Engineer: The target is dihydrofolate reductase from Alphaproteobacteria: MISIHGYAIVCRHGRIADATGAFPPALMNEADWAYFQAELDRADLCVLGSASHRATPNRANRRRLVMSRGAAGLEQREDAWWWAPQEVAFDEVCARLLPAGGRIGVPGGQVAFDYFLHESPPGLRFSEFHLSRATRAAIPDGRGLLRGVEAGRDTDALLREGGLRPGATRVIDADAGVDLTVYVAHPR

The starting minibinder has 93 residues: MTEQEKKIEEFKRRSNEYFKALRESKSADELKAVFKALADFYVEFAKDNGDISTAEKIREQFYEVMSKAPTLLDIFIGMSDLRLEFRKKNPGF

Here is the predicted structure of the unmutated complex.
Amino acid sequence: MISIHGYAIVCRHGRIADATGAFPPALMNEADWAYFQAELDRADLCVLGSASHRATPNRANRRRLVMSRGAAGLEQREDAWWWAPQEVAFDEVCARLLPAGGRIGVPGGQVAFDYFLHESPPGLRFSEFHLSRATRAAIPDGRGLLRGVEAGRDTDALLREGGLRPGATRVIDADAGVDLTVYVAHPR
Amino acid sequence: MTEQEKKIEEFKRRSNEYFKALRESKSADELKAVFKALADFYVEFAKDNGDISTAEKIREQFYEVMSKAPTLLDIFIGMSDLRLEFRKKNPGF
């Protein structure tokens, strides 16, 4: 059995990066980082975009699968597995890398989030999405959590369209105004 | 409140001040100064509790990050990881 868990911190307008694509100081929160690291330690495989892979050294030596249109199918390189989603279907990736099943963690970015929300095979979509919000942060012209955010769509609405429903929101850093909501897929 | 609970609350308060200062920093020199101040605080706190091995690990991790011309993100990760190192022997801090 495969379960797929997404993780992100967003500004008040659902943005995950600044206009240059960089992770801005306004989203750098220690409580969120600690939560996020503990969650990724439970994953059997981490799937992330190439920009996220370059920006975040793999200090914990986690097993990474890097999404990249420039990859040759599904290939192992020195730093990670690299995967071209247009060349190899994700169910084939899972058969090869997780034949006994397991937990997949998806820390971003937007391409990976959109893929696992509504582009991957139906049985291989987000089981959970862990959304932290820096409620006092704004990122002008920043990159959205999902492409729909940049078109003006609400983050909650987009996650619900992907079949996820929010749990209770809890405050993880009151001083910085950061909270966390875990969205969970409903069984059908 | 116990003496240990007071130590935990003061540790948390000061740690949070350094992370706030990081978010508010406006230059590379300021970022590095905040990181050093936090690292020095954790080293001294560990030494005051008789935990020399944690102090040494924190100092080593600090210098490793600083040896490679760290970006803002590298410093944020470094600061967060120093606190996690301290927490290995000090859960709840």

Where do they meet?

Analyst: Binder helix 4 lies against target Pro25, Met28, Asn29, Glu30, Trp33 and Ala55, and helix 1 also reaches Glu30. All structures and binding effects here are computed, not measured.

Engineer: Take F19W+L73E+L84Q. Binder Phe19 touches target Glu30, Leu73 touches Met28 and Ala55, and Leu84 has no steady partner.

Analyst: The predicted effect is negative. Trp19 hydrogen-bonds to target Glu30, but Glu73 only grazes Phe23 and Ala55. A carboxylate probably suits that nonpolar patch poorly.

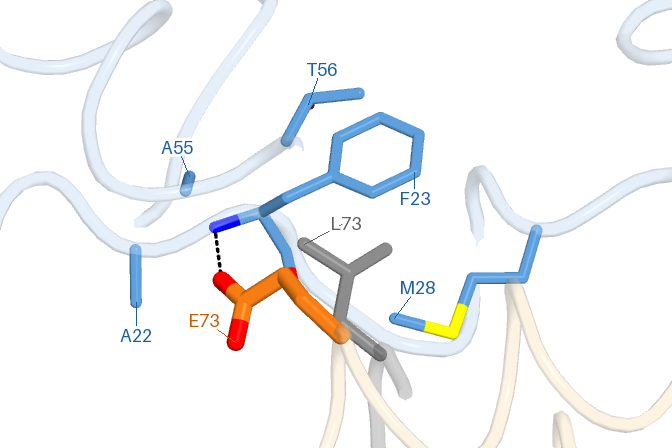
L73E near target Phe23, Met28 and Ala55, with the old side chain gray, the new orange and the target blue. Throughout, dashed lines are the polar contacts of just the one model drawn; the description keeps to bonds found in a majority of the models.

Engineer: And just F19W+L73E, from the same start?

Analyst: Strongly negative in prediction. Glu73 hydrogen-bonds to the target's Phe23 backbone, apparently a poor substitute for leucine's packing. The contacts don't explain why including L84Q softens the loss.

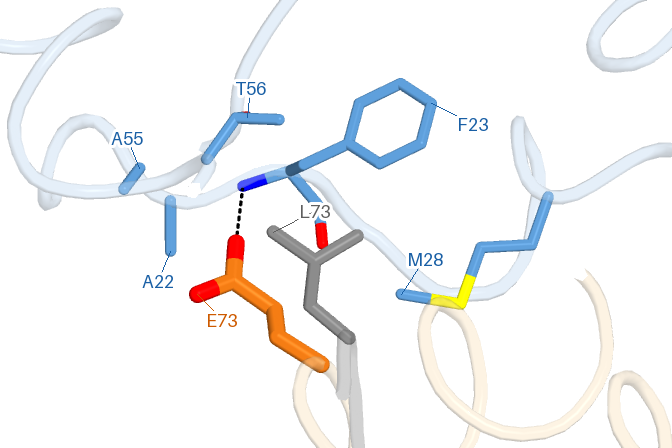
L73E beside target Phe23, Met28 and Ala55.

Engineer: What about F19W+L22V+S80A? Binder Leu22 has no steady contact, and Ser80 touches target Trp33.

Analyst: The predicted effect is positive, so this mutant becomes the template for further mutations. Val22 reaches target Met28, while Trp19 and Ala80 keep their predecessors' partners. Binder Asn16 and Arg23 gain hydrogen bonds to target Asp175. Fuller engagement of helix 1 may help, though no single mutation can be credited.

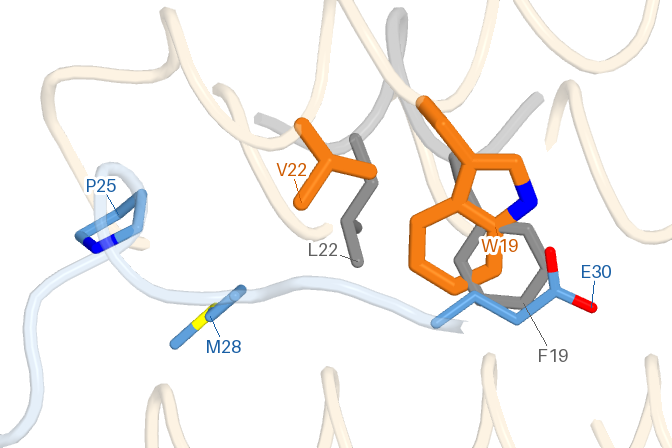
F19W+L22V with target Pro25, Met28 and Glu30.

Engineer: Consider N16S+R23Y+L73G. Binder Asn16 and Arg23 hold target Asp175, and Leu73 now rests on Phe23 and Ala55.

Analyst: The prediction is strongly negative, with no reliable binding arrangement. Removing polar anchors and nonpolar packing together is plausibly too much, and glycine may loosen the helix.

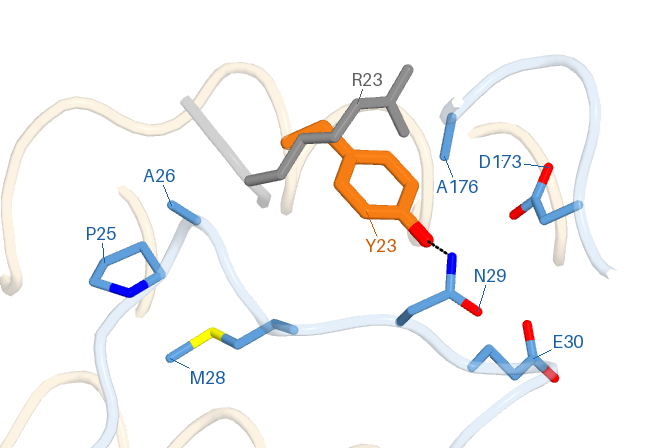
R23Y with target Ala26, Met28 and Ala176.

Engineer: W19Y+R23V? Binder Trp19 touches target Glu30, and Arg23 meets Ala176 and the Asp175 backbone.

Analyst: This has a strongly negative predicted effect. Tyr19 shifts to target Ala176, Val23 finds no steady partner, and both hydrogen bonds to Asp175 disappear. Valine likely lacks the necessary reach and polarity.

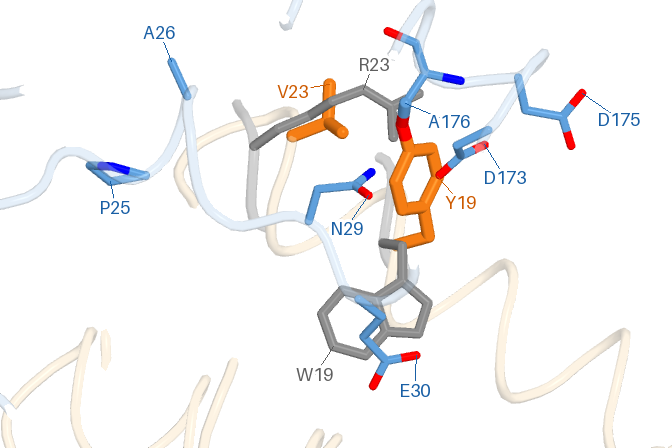
W19Y+R23V near target Glu30, Asp175 and Ala176.

Engineer: How about L31F+F76W? Binder Leu31, in helix 2, touches target Met28, while Phe76 sits among Phe23, Met28, Asn29 and Trp33.

Analyst: The predicted effect is negative. Phe31 adds target Pro25, and Trp76 trades Phe23 for Glu30, but binder Trp19, Val22 and Arg23 lose contacts. The larger rings may displace helix 1.

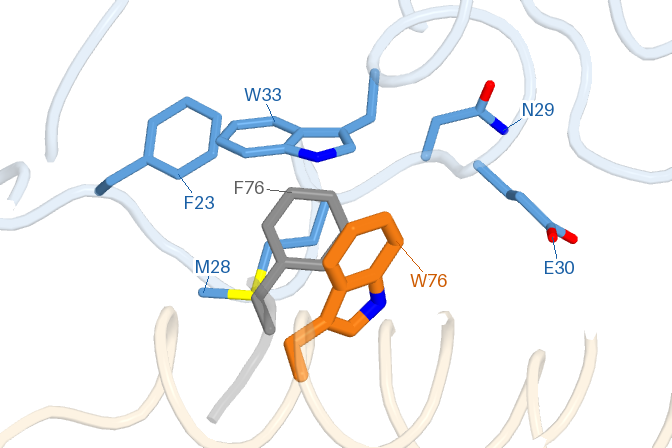
F76W among target Phe23, Met28, Glu30 and Trp33.

Engineer: And S15K+D81E? Binder Ser15 lacks a steady partner, and Asp81 forms a salt bridge with target Arg59.

Analyst: Its predicted effect is positive, making it the template. Lys15 forms a salt bridge with target Glu30, as does Arg23 with Asp175, while Glu81 merely brushes Trp33 and Arg59. The new charge pairs probably outweigh the lost one.

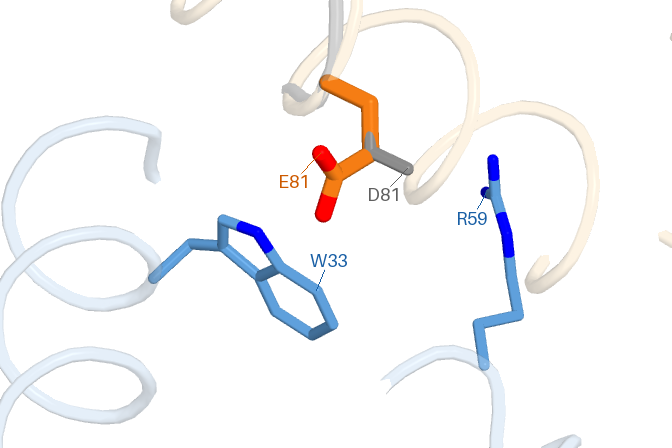
D81E beside target Trp33 and Arg59.

Engineer: Take N16E+F76Y+E81Q. Binder Asn16 rests against target Asp175, Phe76 fills the patch around Met28, and Glu81 has those glancing contacts.

Analyst: The computed effect is strongly negative. Tyr76 adds a hydrogen bond to the target's Asn29 backbone and Gln81 skims Trp33, but Glu16 approaches Asp173 and Asp175, and binder Arg23 loses its salt bridge. Repulsion between acids is a likely contributor.

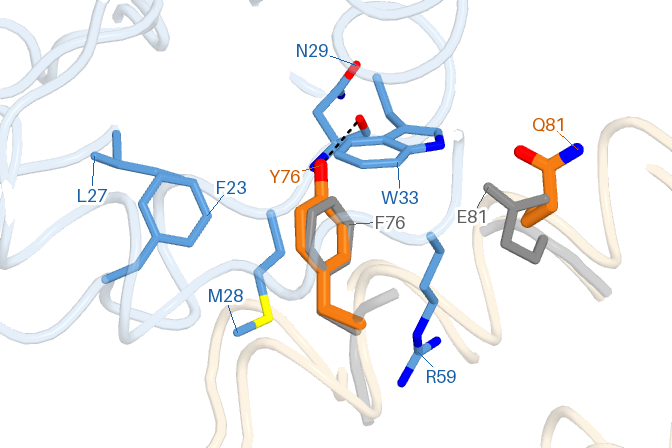
F76Y+E81Q with target Asn29, Trp33 and Arg59.

Engineer: N16Y+L84V? Binder Asn16 touches target Asp175, and Leu84 now touches Ala34.

Analyst: Again the prediction is strongly negative. Tyr16 stays against target Asp175, but Val84 loses contact, and the binder gives up Lys15's packing and Arg23's salt bridge. Tyrosine's bulk may disturb its neighbours, or valine may be too short.

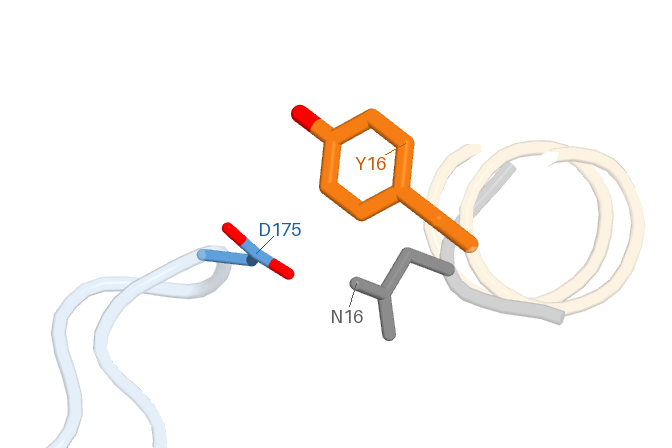
N16Y beside target Asp175.

Engineer: What of K15S+W19F+E81N? Binder Lys15 pairs with target Glu30, Trp19 now hydrogen-bonds to it, and Glu81 skims Trp33 and Arg59.

Analyst: The predicted effect is neutral, so the template stays. Ser15 lets go of target Glu30 and Phe19 only leans on it. However, Asn81 hydrogen-bonds to target Trp33, and binder Leu72 and Leu73 settle against Met28, which may compensate.

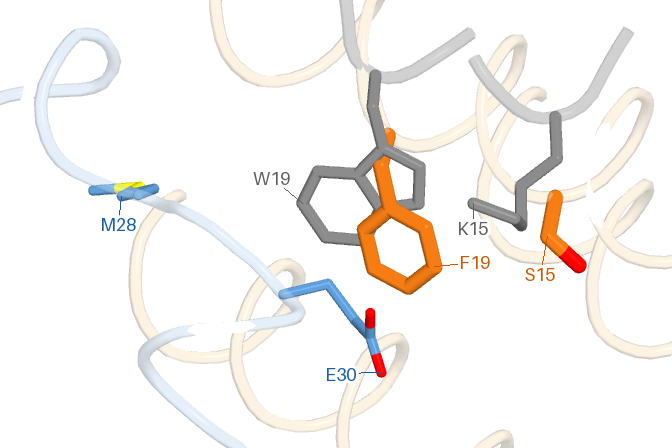
K15S+W19F near target Met28 and Glu30.

Engineer: Consider V22I+R23K+R87Y. Binder Val22 touches target Met28, Arg23 spans Ala26, Asp175 and Ala176, and Arg87 currently has no steady contact.

Analyst: It comes out strongly negative in prediction. Ile22 and Lys23 only graze the target, and Tyr87 stays unpartnered. Positive charge alone seems insufficient at binder position 23, where arginine's longer, flatter tip may matter.

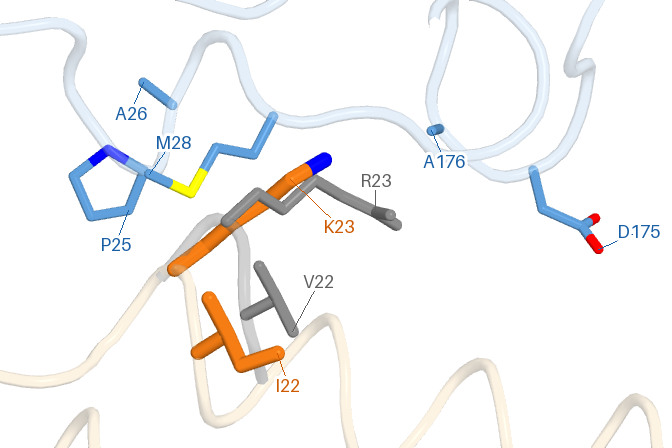
V22I+R23K with target Pro25, Met28, Asp175 and Ala176.

Engineer: L72Y+L73Y+F76V? Binder Leu72 brushes target Met28, Leu73 touches Ala55, and Phe76 contacts Phe23, Met28, Asn29 and Trp33.

Analyst: The predicted effect is strongly negative, and no dependable complex emerges. Valine probably underfills the central patch, while the tyrosines may crowd its edge.

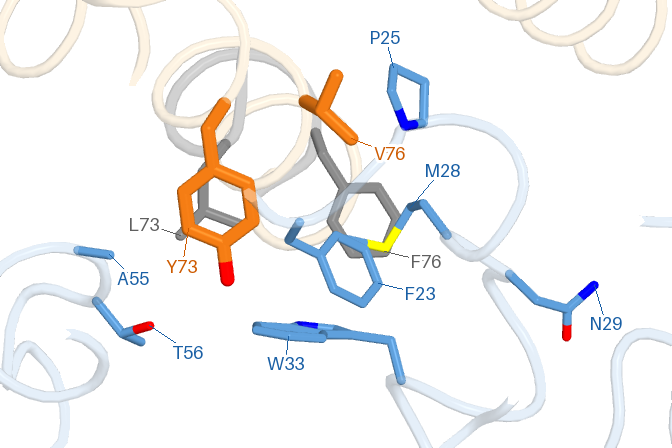
L73Y+F76V with target Phe23, Met28, Trp33 and Ala55.

Engineer: And K15R+F76N+R87W? That changes the binder lysine paired with target Glu30, the same central ring, and an unpartnered arginine.

Analyst: Strongly negative in prediction, with the binder's placement uncertain. Small, polar asparagine is likely a poor replacement for the ring, although that mutation isn't isolated.

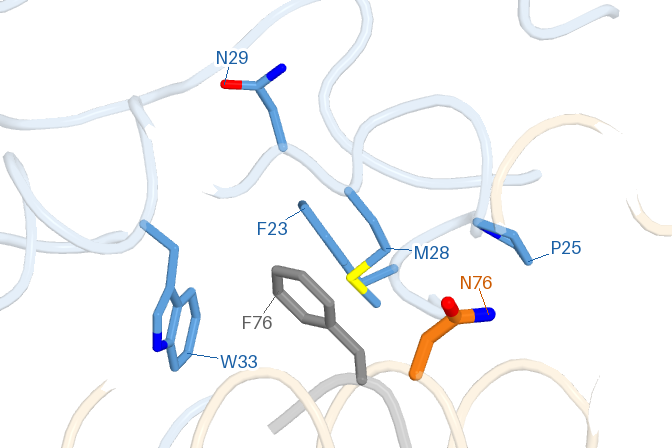
F76N with target Phe23, Met28 and Trp33.

Engineer: What about I77H+R83G? Binder Ile77 touches target Trp33, and Arg83 forms a salt bridge with Glu30.

Analyst: The predicted effect is positive, and this becomes the template. His77 contacts target Trp33 and Thr56, while Gly83 scarcely reaches Glu30. In the binder's loop, Pro70 meets target Pro57 and Thr71 hydrogen-bonds to the Ala55 backbone. This broader footprint may more than repay the lost salt bridge.

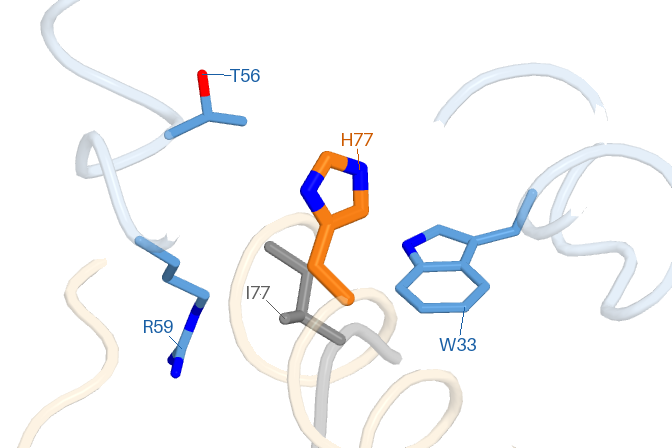
I77H near target Trp33, Thr56 and Arg59.

Engineer: Take F35K+F76V+H77P. Binder Phe35 touches target Met28, Phe76 occupies the central patch, and His77 meets Trp33 and Thr56.

Analyst: Here the predicted effect is strongly negative. Lys35 and Val76 retain only glancing contacts, and Pro77 has no steady one. Losing aromatic packing probably hurts, and proline may distort helix 4.

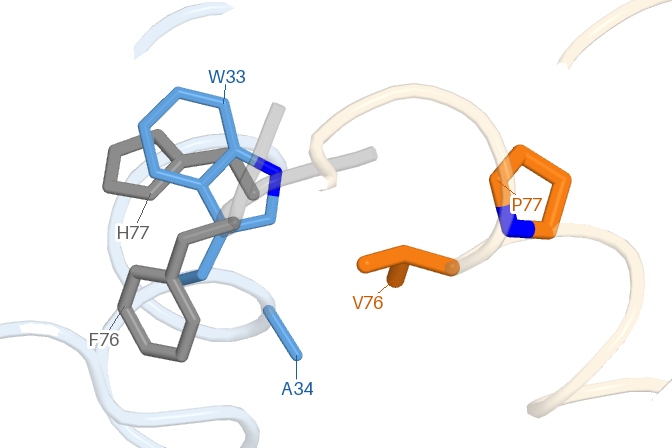
F76V+H77P near target Trp33 and Ala34, with the old binder overlaid on the new pose.

Engineer: Which design is best overall?

Analyst: The one carrying S15K+F19W+L22V+I77H+S80A+D81E+R83G. Against the start, its predicted effect is strongly positive, and its interface is modelled with confidence: MTEQEKKIEEFKRRKNEYWKAVRESKSADELKAVFKALADFYVEFAKDNGDISTAEKIREQFYEVMSKAPTLLDIFHGMAELGLEFRKKNPGF

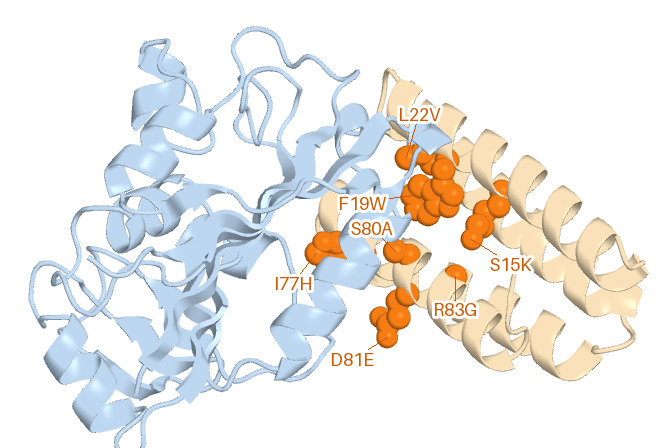
The final complex, with the target pale blue, the binder pale orange and side chains changed from the start as orange spheres.

Engineer: So what does this target want from a binder?

Analyst: The predictions favor a nonpolar centre, with binder Phe76 against target Phe23, Met28, Asn29 and Trp33, and Leu73 alongside. Binder Val22, Leu31 and Phe35 surround target Met28. His77, small Ala80 and Leu84 cover target Trp33, while Pro70 and Thr71 extend toward target Pro57 and Ala55.

They also favor cations and hydrogen-bond donors facing the target's acids: binder Lys15, Trp19 and Arg87 at Glu30, and Arg23 at Asp175. Lys15 and Trp19 appear replaceable when other contacts compensate.

On the binder, they disfavor acids at 16 or 73, tyrosine at 16, replacing Arg23 or Phe76, and proline at 77. Those warnings come from combined mutations, so each is an inference.